# Reshaping a nanobody against a Lar family restriction alleviation protein

A tryptophan on a helix, with a valine and an arginine on the following turns, marks this binding site on a Lar family restriction alleviation protein from Pseudomonadota. Nearby lie a loop rich in serine and acidic residues and a strand bearing an isoleucine. All structures and binding effects described here were computed, and none was measured.

Target sequence: MAKYQCPVCGFPELREAPYSDGHGSFEICQCCGFQFGVSDNDCNVTFDEWKRVWVARGMPWESSDYLKPAGWNPKEQLKIAGLWDFET

Starting nanobody: QVQLQESGGGLVQAGGSLRLSCAVSGIIFSNYRMYWYRQAPGKQRELVAIIFRDGVALYADSAKGRFTISRDNTKNTVYLQMDNLKPEDTAVYYCNALRDRNDYWGQGTQVTVSS

In silico complex, binder last:
């Protein structure tokens, strides 16, 4: 199956496209915890707002059931995805 | 085995306040993100608020400025403080515990706001 990149944190292994035909997948990103179709629709939180909150929280790995990847570096993940826009 | 028990609902006049509680057993509460949802008659269930494991909260637009979600990991309980209640807040309120693919729901508590 194709893997999809999280538009919030750059995690590269979402199981479903975040949106299809205007509907969120309801998948919860294992990395940052954003739930597509819920966090944005019901809470009116943008990807950037969630990202900024997550970064301010110290970029924790959110999943309790799935292990974070070996050598995982959340700042580098954001940079690879083009989502790092913070100074230094 | 897993139980989520909401309480604190009831009848209140517009402008009043209620504090909902959701006591959780059968899970490691500190590992779960907690949610409050509500559902009014004839409407779809809508998200009210989210609280992360670290205590950071996010709110739906309908709740911002009036509602406060909080959690006490020592009591395995999540709260929803509802202030300045309006008749449109009348609904059954549900707590929900979410961890990756596992989610658990309470039975709900009725909140009725009269004018």

Numbering runs sequentially along each chain and follows no antibody scheme. Each variant was built on and compared with the incumbent, the best design up to that point. All replacements were in the binder.

## Ile50Thr

Ile50Thr underperformed badly in silico. In the starting design, this CDR2 isoleucine rested against the target's Trp50, whereas the variant could not be placed reliably. Threonine is smaller and more polar, so it probably made a poorer partner for the indole ring.

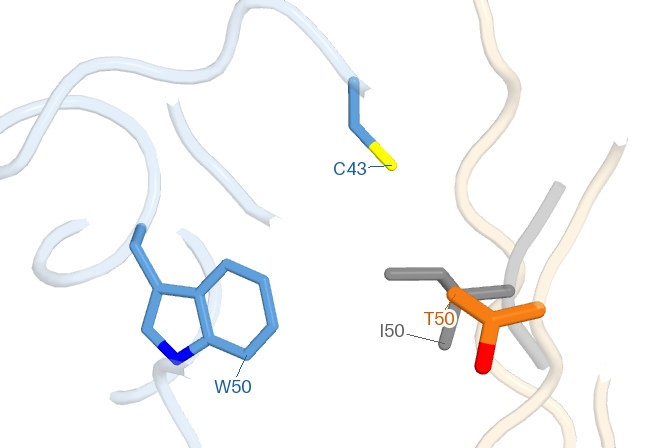
Ile50Thr beside the target's Cys43 and Trp50, with the old side chain gray, the new one orange and target residues blue. Here and below, any dashes link polar atoms that lie close in one sampled model; the description keeps to bonds found in a majority of the models.

## Arg33Tyr/Tyr35Leu

This CDR1 pair was predicted to be highly damaging. Arg33 had lain against the target's Gly33 and hydrogen-bonded to its backbone, while Tyr35 had no consistent contact. No dependable binding geometry emerged, and the effects of the two replacements could not be separated.

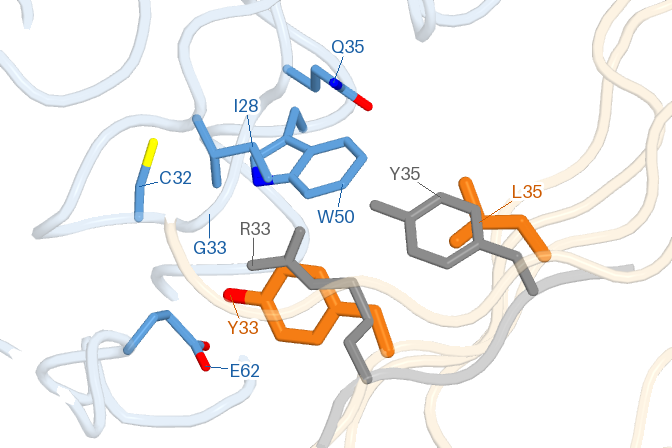
Arg33Tyr/Tyr35Leu near the target's Ile28, Gly33, Gln35 and Glu62.

## Arg33Lys/Tyr59Ala

Arg33Lys/Tyr59Ala was expected to be a weaker binder, and its placement was uncertain. Lysine kept the positive charge but lacked the flat guanidinium group, which may have mattered at the target's Gly33. Tyr59 in CDR2 had no stable contact, though removing its ring could also have contributed.

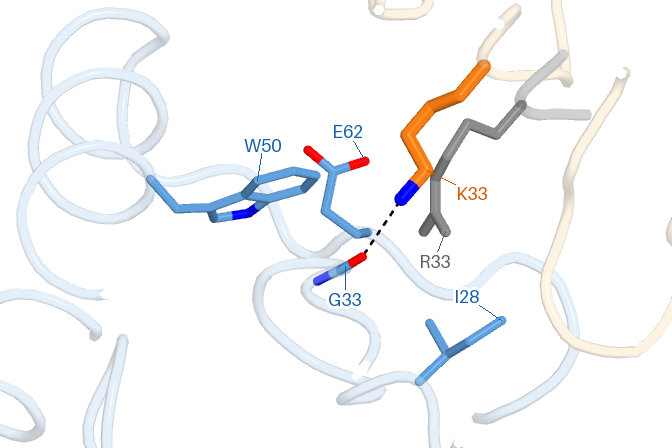
Arg33Lys with the target's Ile28, Gly33, Trp50 and Glu62.

## Arg53Tyr

Arg53Tyr underperformed in silico. The CDR2 arginine had hydrogen-bonded to the target's Ser64 and the backbone of Glu62. The variant had no trustworthy pose, perhaps because a rigid ring could not reproduce the reach and hydrogen-bond donors of arginine.

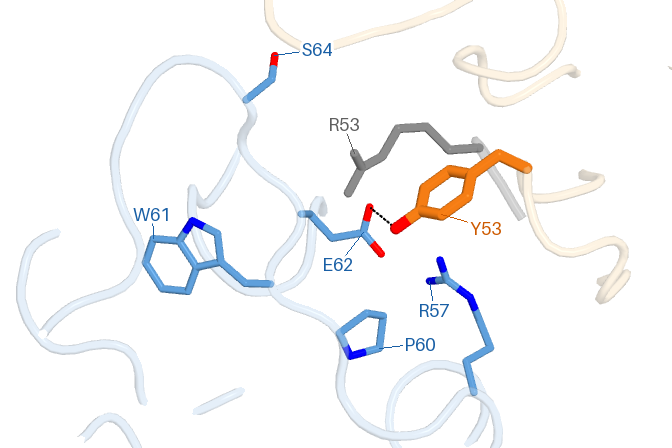
Arg53Tyr near the target's Trp61, Glu62 and Ser64.

## Arg33Tyr/Leu58Tyr

A much weaker binder was expected from Arg33Tyr/Leu58Tyr. It altered both the arginine at the target's Gly33 and the CDR2 leucine against the target's Val45, leaving the binding mode unresolved. Every variant lacking Arg33 had fallen behind, which suggested a need for arginine, although each carried a second replacement.

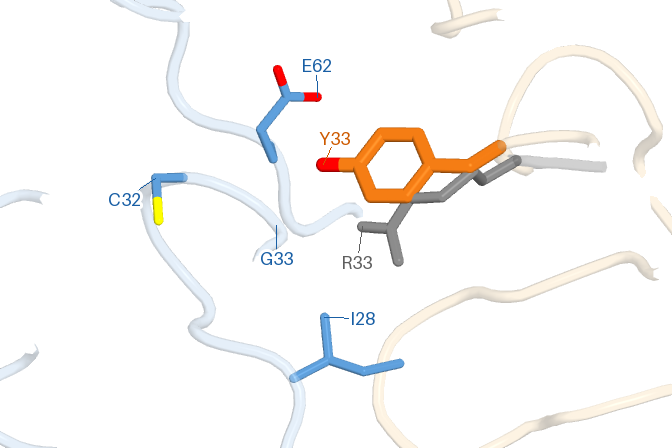
Arg33Tyr beside the target's Ile28, Cys32, Gly33 and Glu62.

## Arg99Phe

Arg99Phe was predicted to be severely damaging. Arg99 in CDR3 had leaned on the target's Ser64 and formed a salt bridge with Asp65. Phenylalanine offered this polar loop neither charge nor a side-chain hydrogen bond, a plausible reason why no convincing complex appeared.

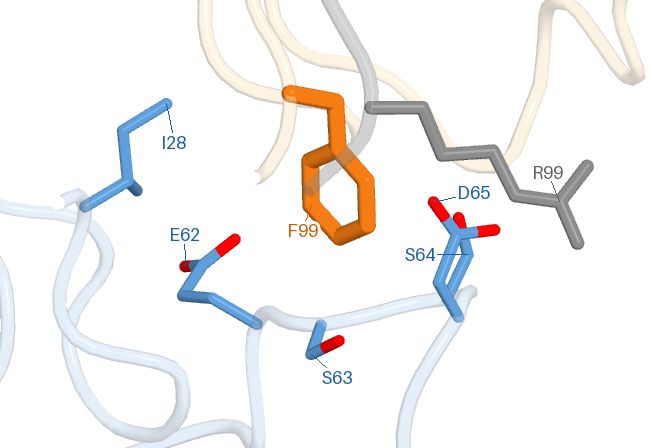
Arg99Phe facing the target's Ser63, Ser64 and Asp65.

## Arg53His

With Arg53His, the design underperformed in silico and could not be positioned with confidence. Histidine is shorter than arginine and usually neutral. Like tyrosine, it probably could not maintain the bonds to the target's Glu62 backbone and Ser64.

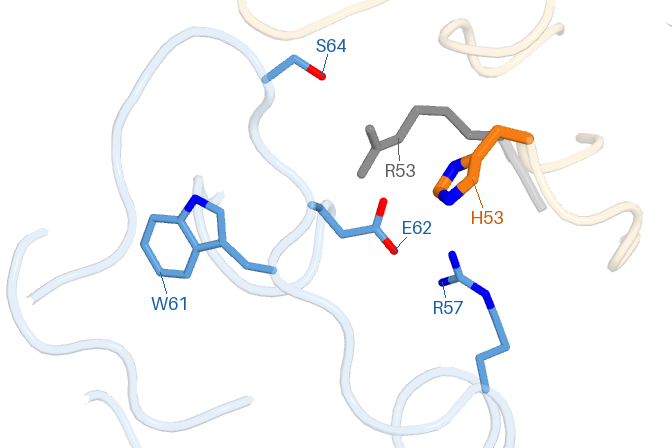
Arg53His near the target's Arg57, Glu62 and Ser64.

## Val56Phe

Val56Phe outperformed the starting design by a wide margin in silico and became the incumbent. The CDR2 valine had touched only the target's Arg57, but phenylalanine spread across Trp50, Val53 and Arg57. The ring likely suited this helical face because it could cover both hydrophobic side chains and the arginine's aliphatic stem.

The rest of the interface shifted too. The binder's Arg33 gained a salt bridge with the target's Glu62 and packing against Ile28, and its Tyr35 gained a hydrogen bond to the target's Gln35. Packing was lost between binder Arg33 and target Gly33, binder Leu47 and target Cys43, and binder Ile50 and target Trp50.

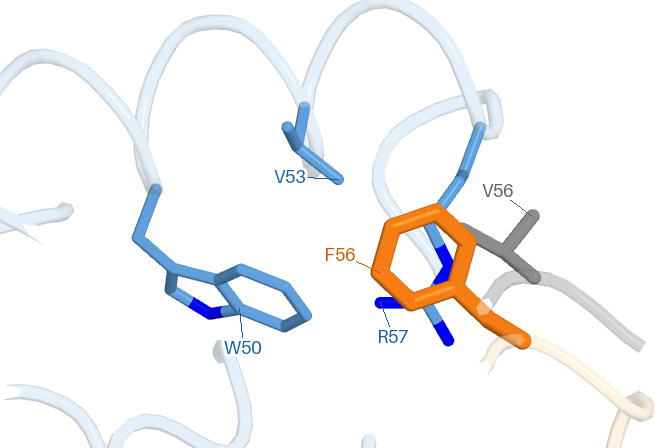
Val56Phe against the target's Trp50, Val53 and Arg57.

## Leu58Phe/Leu98Met

This pair was expected to bind far more weakly than the incumbent. Leu58 had by then settled against the target's Cys43 and Trp50, whereas phenylalanine met Val45, Trp50 and Val53. Met98 in CDR3 kept leucine's contact with the target's Ile28. The binder's Phe56 lost its packing on Trp50, so the neighbouring rings may have competed for space, though the methionine could not be excluded as a cause.

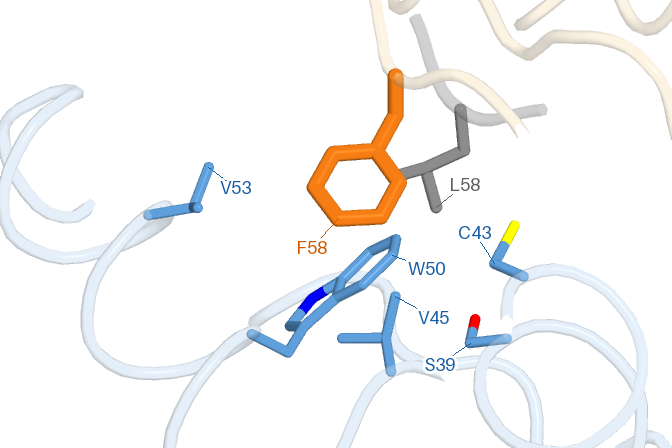
Leu58Phe among the target's Cys43, Val45, Trp50 and Val53.

## Arg99Thr

Arg99Thr was predicted to be strongly advantageous and joined Phe56 in the incumbent. Threonine exchanged the salt bridge to the target's Asp65 for a hydrogen bond. The binder's adjacent Asp100 gained a hydrogen bond to the target's Ser63, along with packing and a backbone hydrogen bond to Asp65, while losing a salt bridge with Arg15. A small polar residue apparently let CDR3 fit this loop more closely, which bulky, nonpolar phenylalanine could not offer.

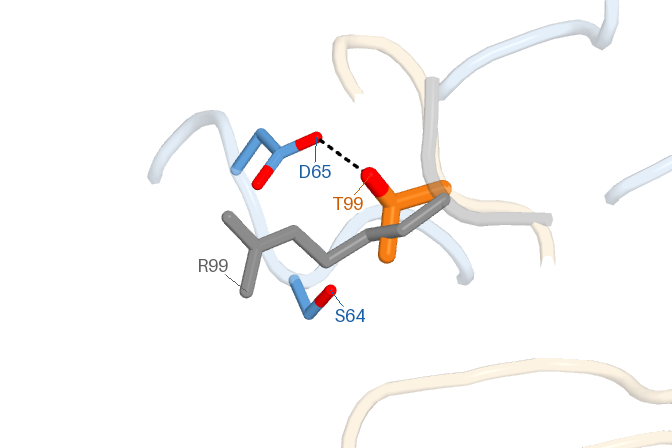
Arg99Thr beside the target's Ser64 and Asp65.

## Asn102Pro

Asn102Pro fell far short of the incumbent in silico. The CDR3 asparagine had only grazed the target's Asp65, and proline made no lasting contact. Yet the binder's Leu98 came away from the target's Ile28, Thr99 lost its bond to Asp65, and Asp100 lost its bond to Ser63. Proline restricts the backbone and lacks an amide hydrogen, so it probably distorted the loop.

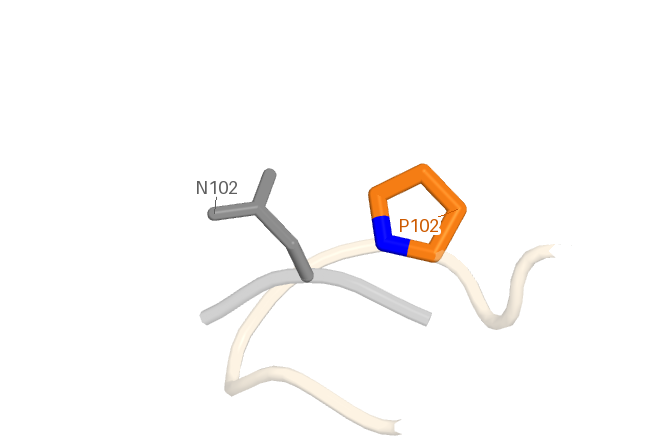
Asn102Pro, with the old binder laid onto the new pose and no target residue close enough to draw.

## Phe52Ile/Asp100Asn

Phe52Ile/Asp100Asn was expected to be a stronger binder, and both replacements were carried forward. Ile52 in CDR2 packed against the target's Trp50, as phenylalanine had. Asn100 kept the aspartate's contacts with the target's Ser63, Asp65 and Tyr66, removed a negative charge close to Asp65, and added a hydrogen bond to the Ile28 backbone.

Elsewhere, the binder's Arg53 gained packing on Ser64, while Leu58 left Val45 and Arg101 lost its hydrogen bond to Tyr66. Relief of charge repulsion was a plausible source of the gain, but neither replacement was tested alone.

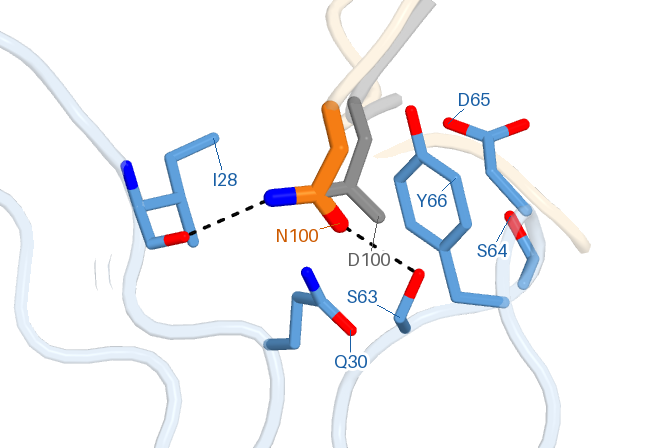
Asp100Asn among the target's Ile28, Ser63, Asp65 and Tyr66.

## Ile50Phe

Ile50Phe was predicted to be tolerated, with no clear gain, and isoleucine stayed. The ring pressed against the target's Val38 and Cys43, which isoleucine had only brushed, while the binder's Leu58 traded contact with Trp50 for Val45. Together with the earlier threonine result, this suggested a preference for a sizeable hydrophobic residue.

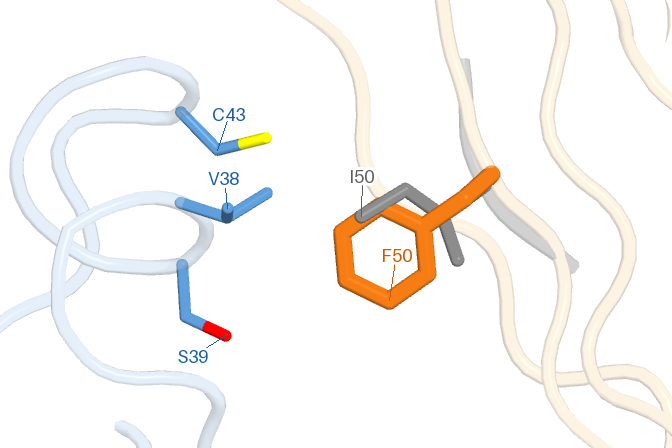
Ile50Phe near the target's Val38, Ser39 and Cys43.

## Asn31Lys

Asn31Lys performed about as well as the incumbent in silico and was not adopted. Both CDR1 residues lay against the target's Ser64 and bonded to it through their own backbone, which probably made the side chain's identity less important.

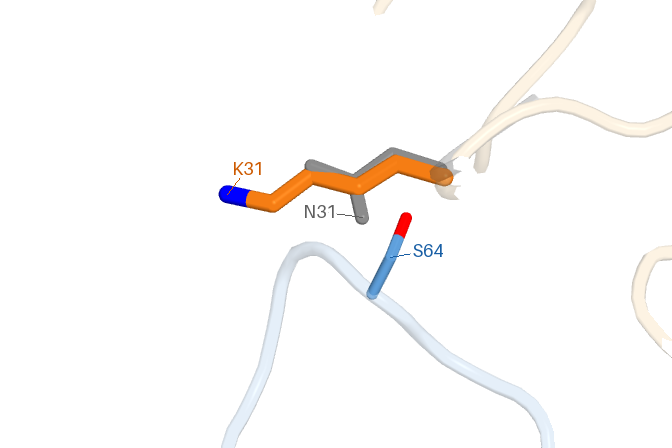
Asn31Lys next to the target's Ser64.

## Tyr35Glu

Weaker binding was expected for Tyr35Glu. Tyrosine had both packed against and hydrogen-bonded to the target's Gln35, whereas glutamate scarcely reached it. The shorter, charged side chain seemed unable to bridge the gap.

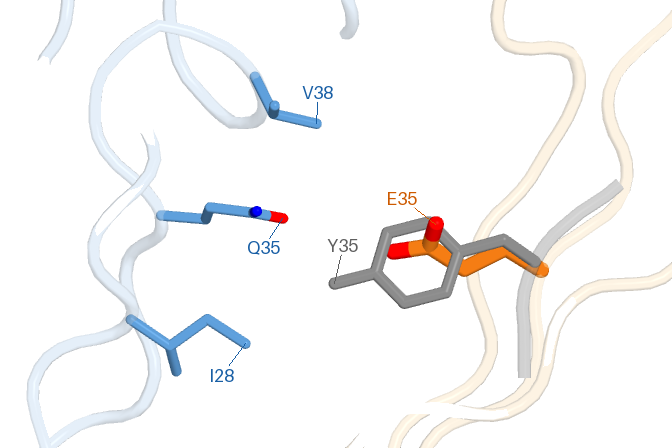
Tyr35Glu with the target's Ile28, Gln35 and Val38.

## Tyr59Leu/Thr99Ala

Tyr59Leu/Thr99Ala was predicted to be damaging. Position 59 remained at the fringe of the target's Asp42 and Cys43. Alanine lost threonine's hydrogen bond to the target's Asp65 and only skimmed the surface. This hinted that small size alone was insufficient at position 99, although Leu59 may have shared in the effect.

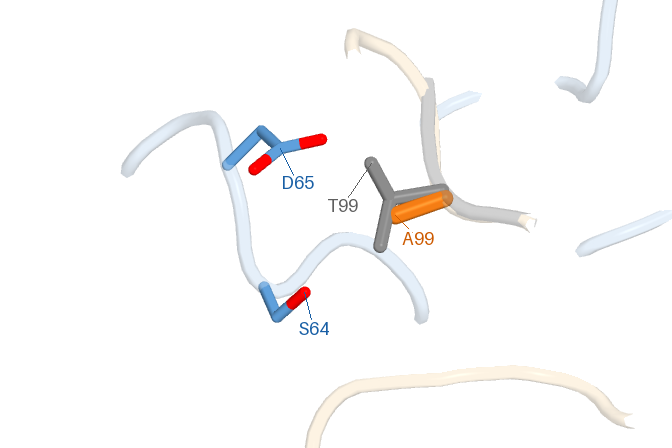
Thr99Ala beside the target's Ser64 and Asp65.

## Asp54Tyr/Asn100Tyr

This double replacement underperformed heavily in silico. In CDR2, Tyr54 gave up aspartate's salt bridge with the target's Arg57, instead touching Pro60 and bonding to the Trp61 backbone. Tyr100 reached the target's Arg15, Glu27 and Gln30 and hydrogen-bonded to Glu27, but lost asparagine's bonds to Ser63 and the Ile28 backbone. Broader contact apparently did not compensate for the lost polar pairings, though either tyrosine could have been responsible.

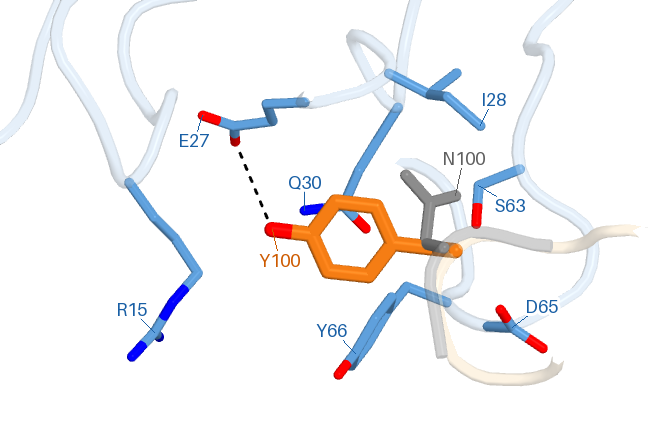
Asn100Tyr among the target's Arg15, Glu27, Gln30, Ser63, Asp65 and Tyr66.

## Ile52Met

Ile52Met was predicted to be roughly neutral, so the incumbent remained. Methionine packed against the target's Trp50 as isoleucine had, while the binder's framework Lys64 lost a hydrogen bond to the target's Cys43 backbone. Position 52 seemed to accept several hydrophobic shapes.

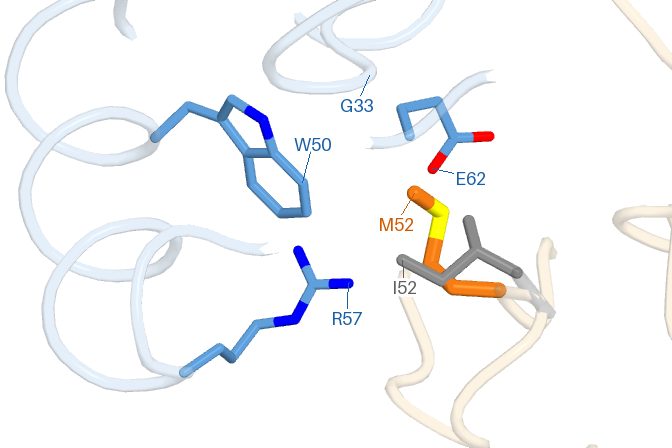
Ile52Met near the target's Gly33, Trp50, Arg57 and Glu62.

## The resulting design

The best design overall carried Phe52Ile/Val56Phe/Arg99Thr/Asp100Asn. It far outperformed the starting nanobody in silico, with a confidently predicted interface.

Final nanobody: QVQLQESGGGLVQAGGSLRLSCAVSGIIFSNYRMYWYRQAPGKQRELVAIIIRDGFALYADSAKGRFTISRDNTKNTVYLQMDNLKPEDTAVYYCNALTNRNDYWGQGTQVTVSS

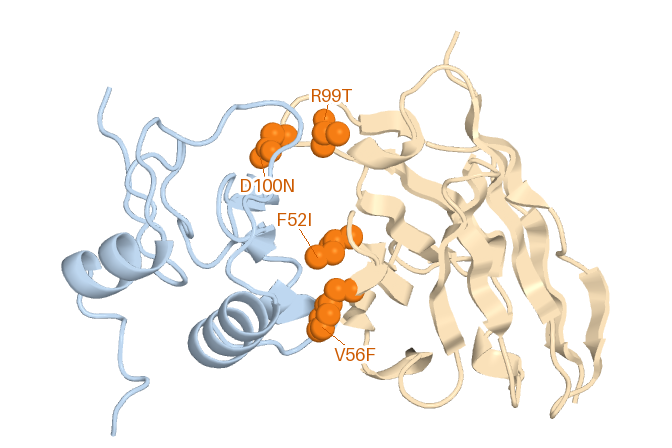
The final complex, with the target pale blue, the binder pale orange and side chains that differ from the start as orange spheres.

## What this target wants from a binder

The predictions favored hydrophobic cover for the target's Trp50, Val53 and Arg57. The binder supplied it through an aromatic ring at position 56, isoleucine or methionine at 52, and leucine at 58. Nearby, position 50 accepted isoleucine or phenylalanine, and Asp54 paired with the target's Arg57.

At the target's loop from Glu62 to Tyr66, the models favored compact, neutral hydrogen-bonding residues in CDR3, namely Thr99 and, less certainly, Asn100. They also supported keeping the binder's Arg33 and Arg53 beside the target's Glu62, Tyr35 against Gln35, and Leu98 against Ile28.

The predictions argued against threonine at binder position 50, glutamate at 35, rings at 53 or 99, and proline at 102. Rings at 33, 54, 58 and 100 also fared poorly, though only in paired replacements. Added bulk was favored where it covered the helical face without displacing a neighbour or sacrificing a polar bond.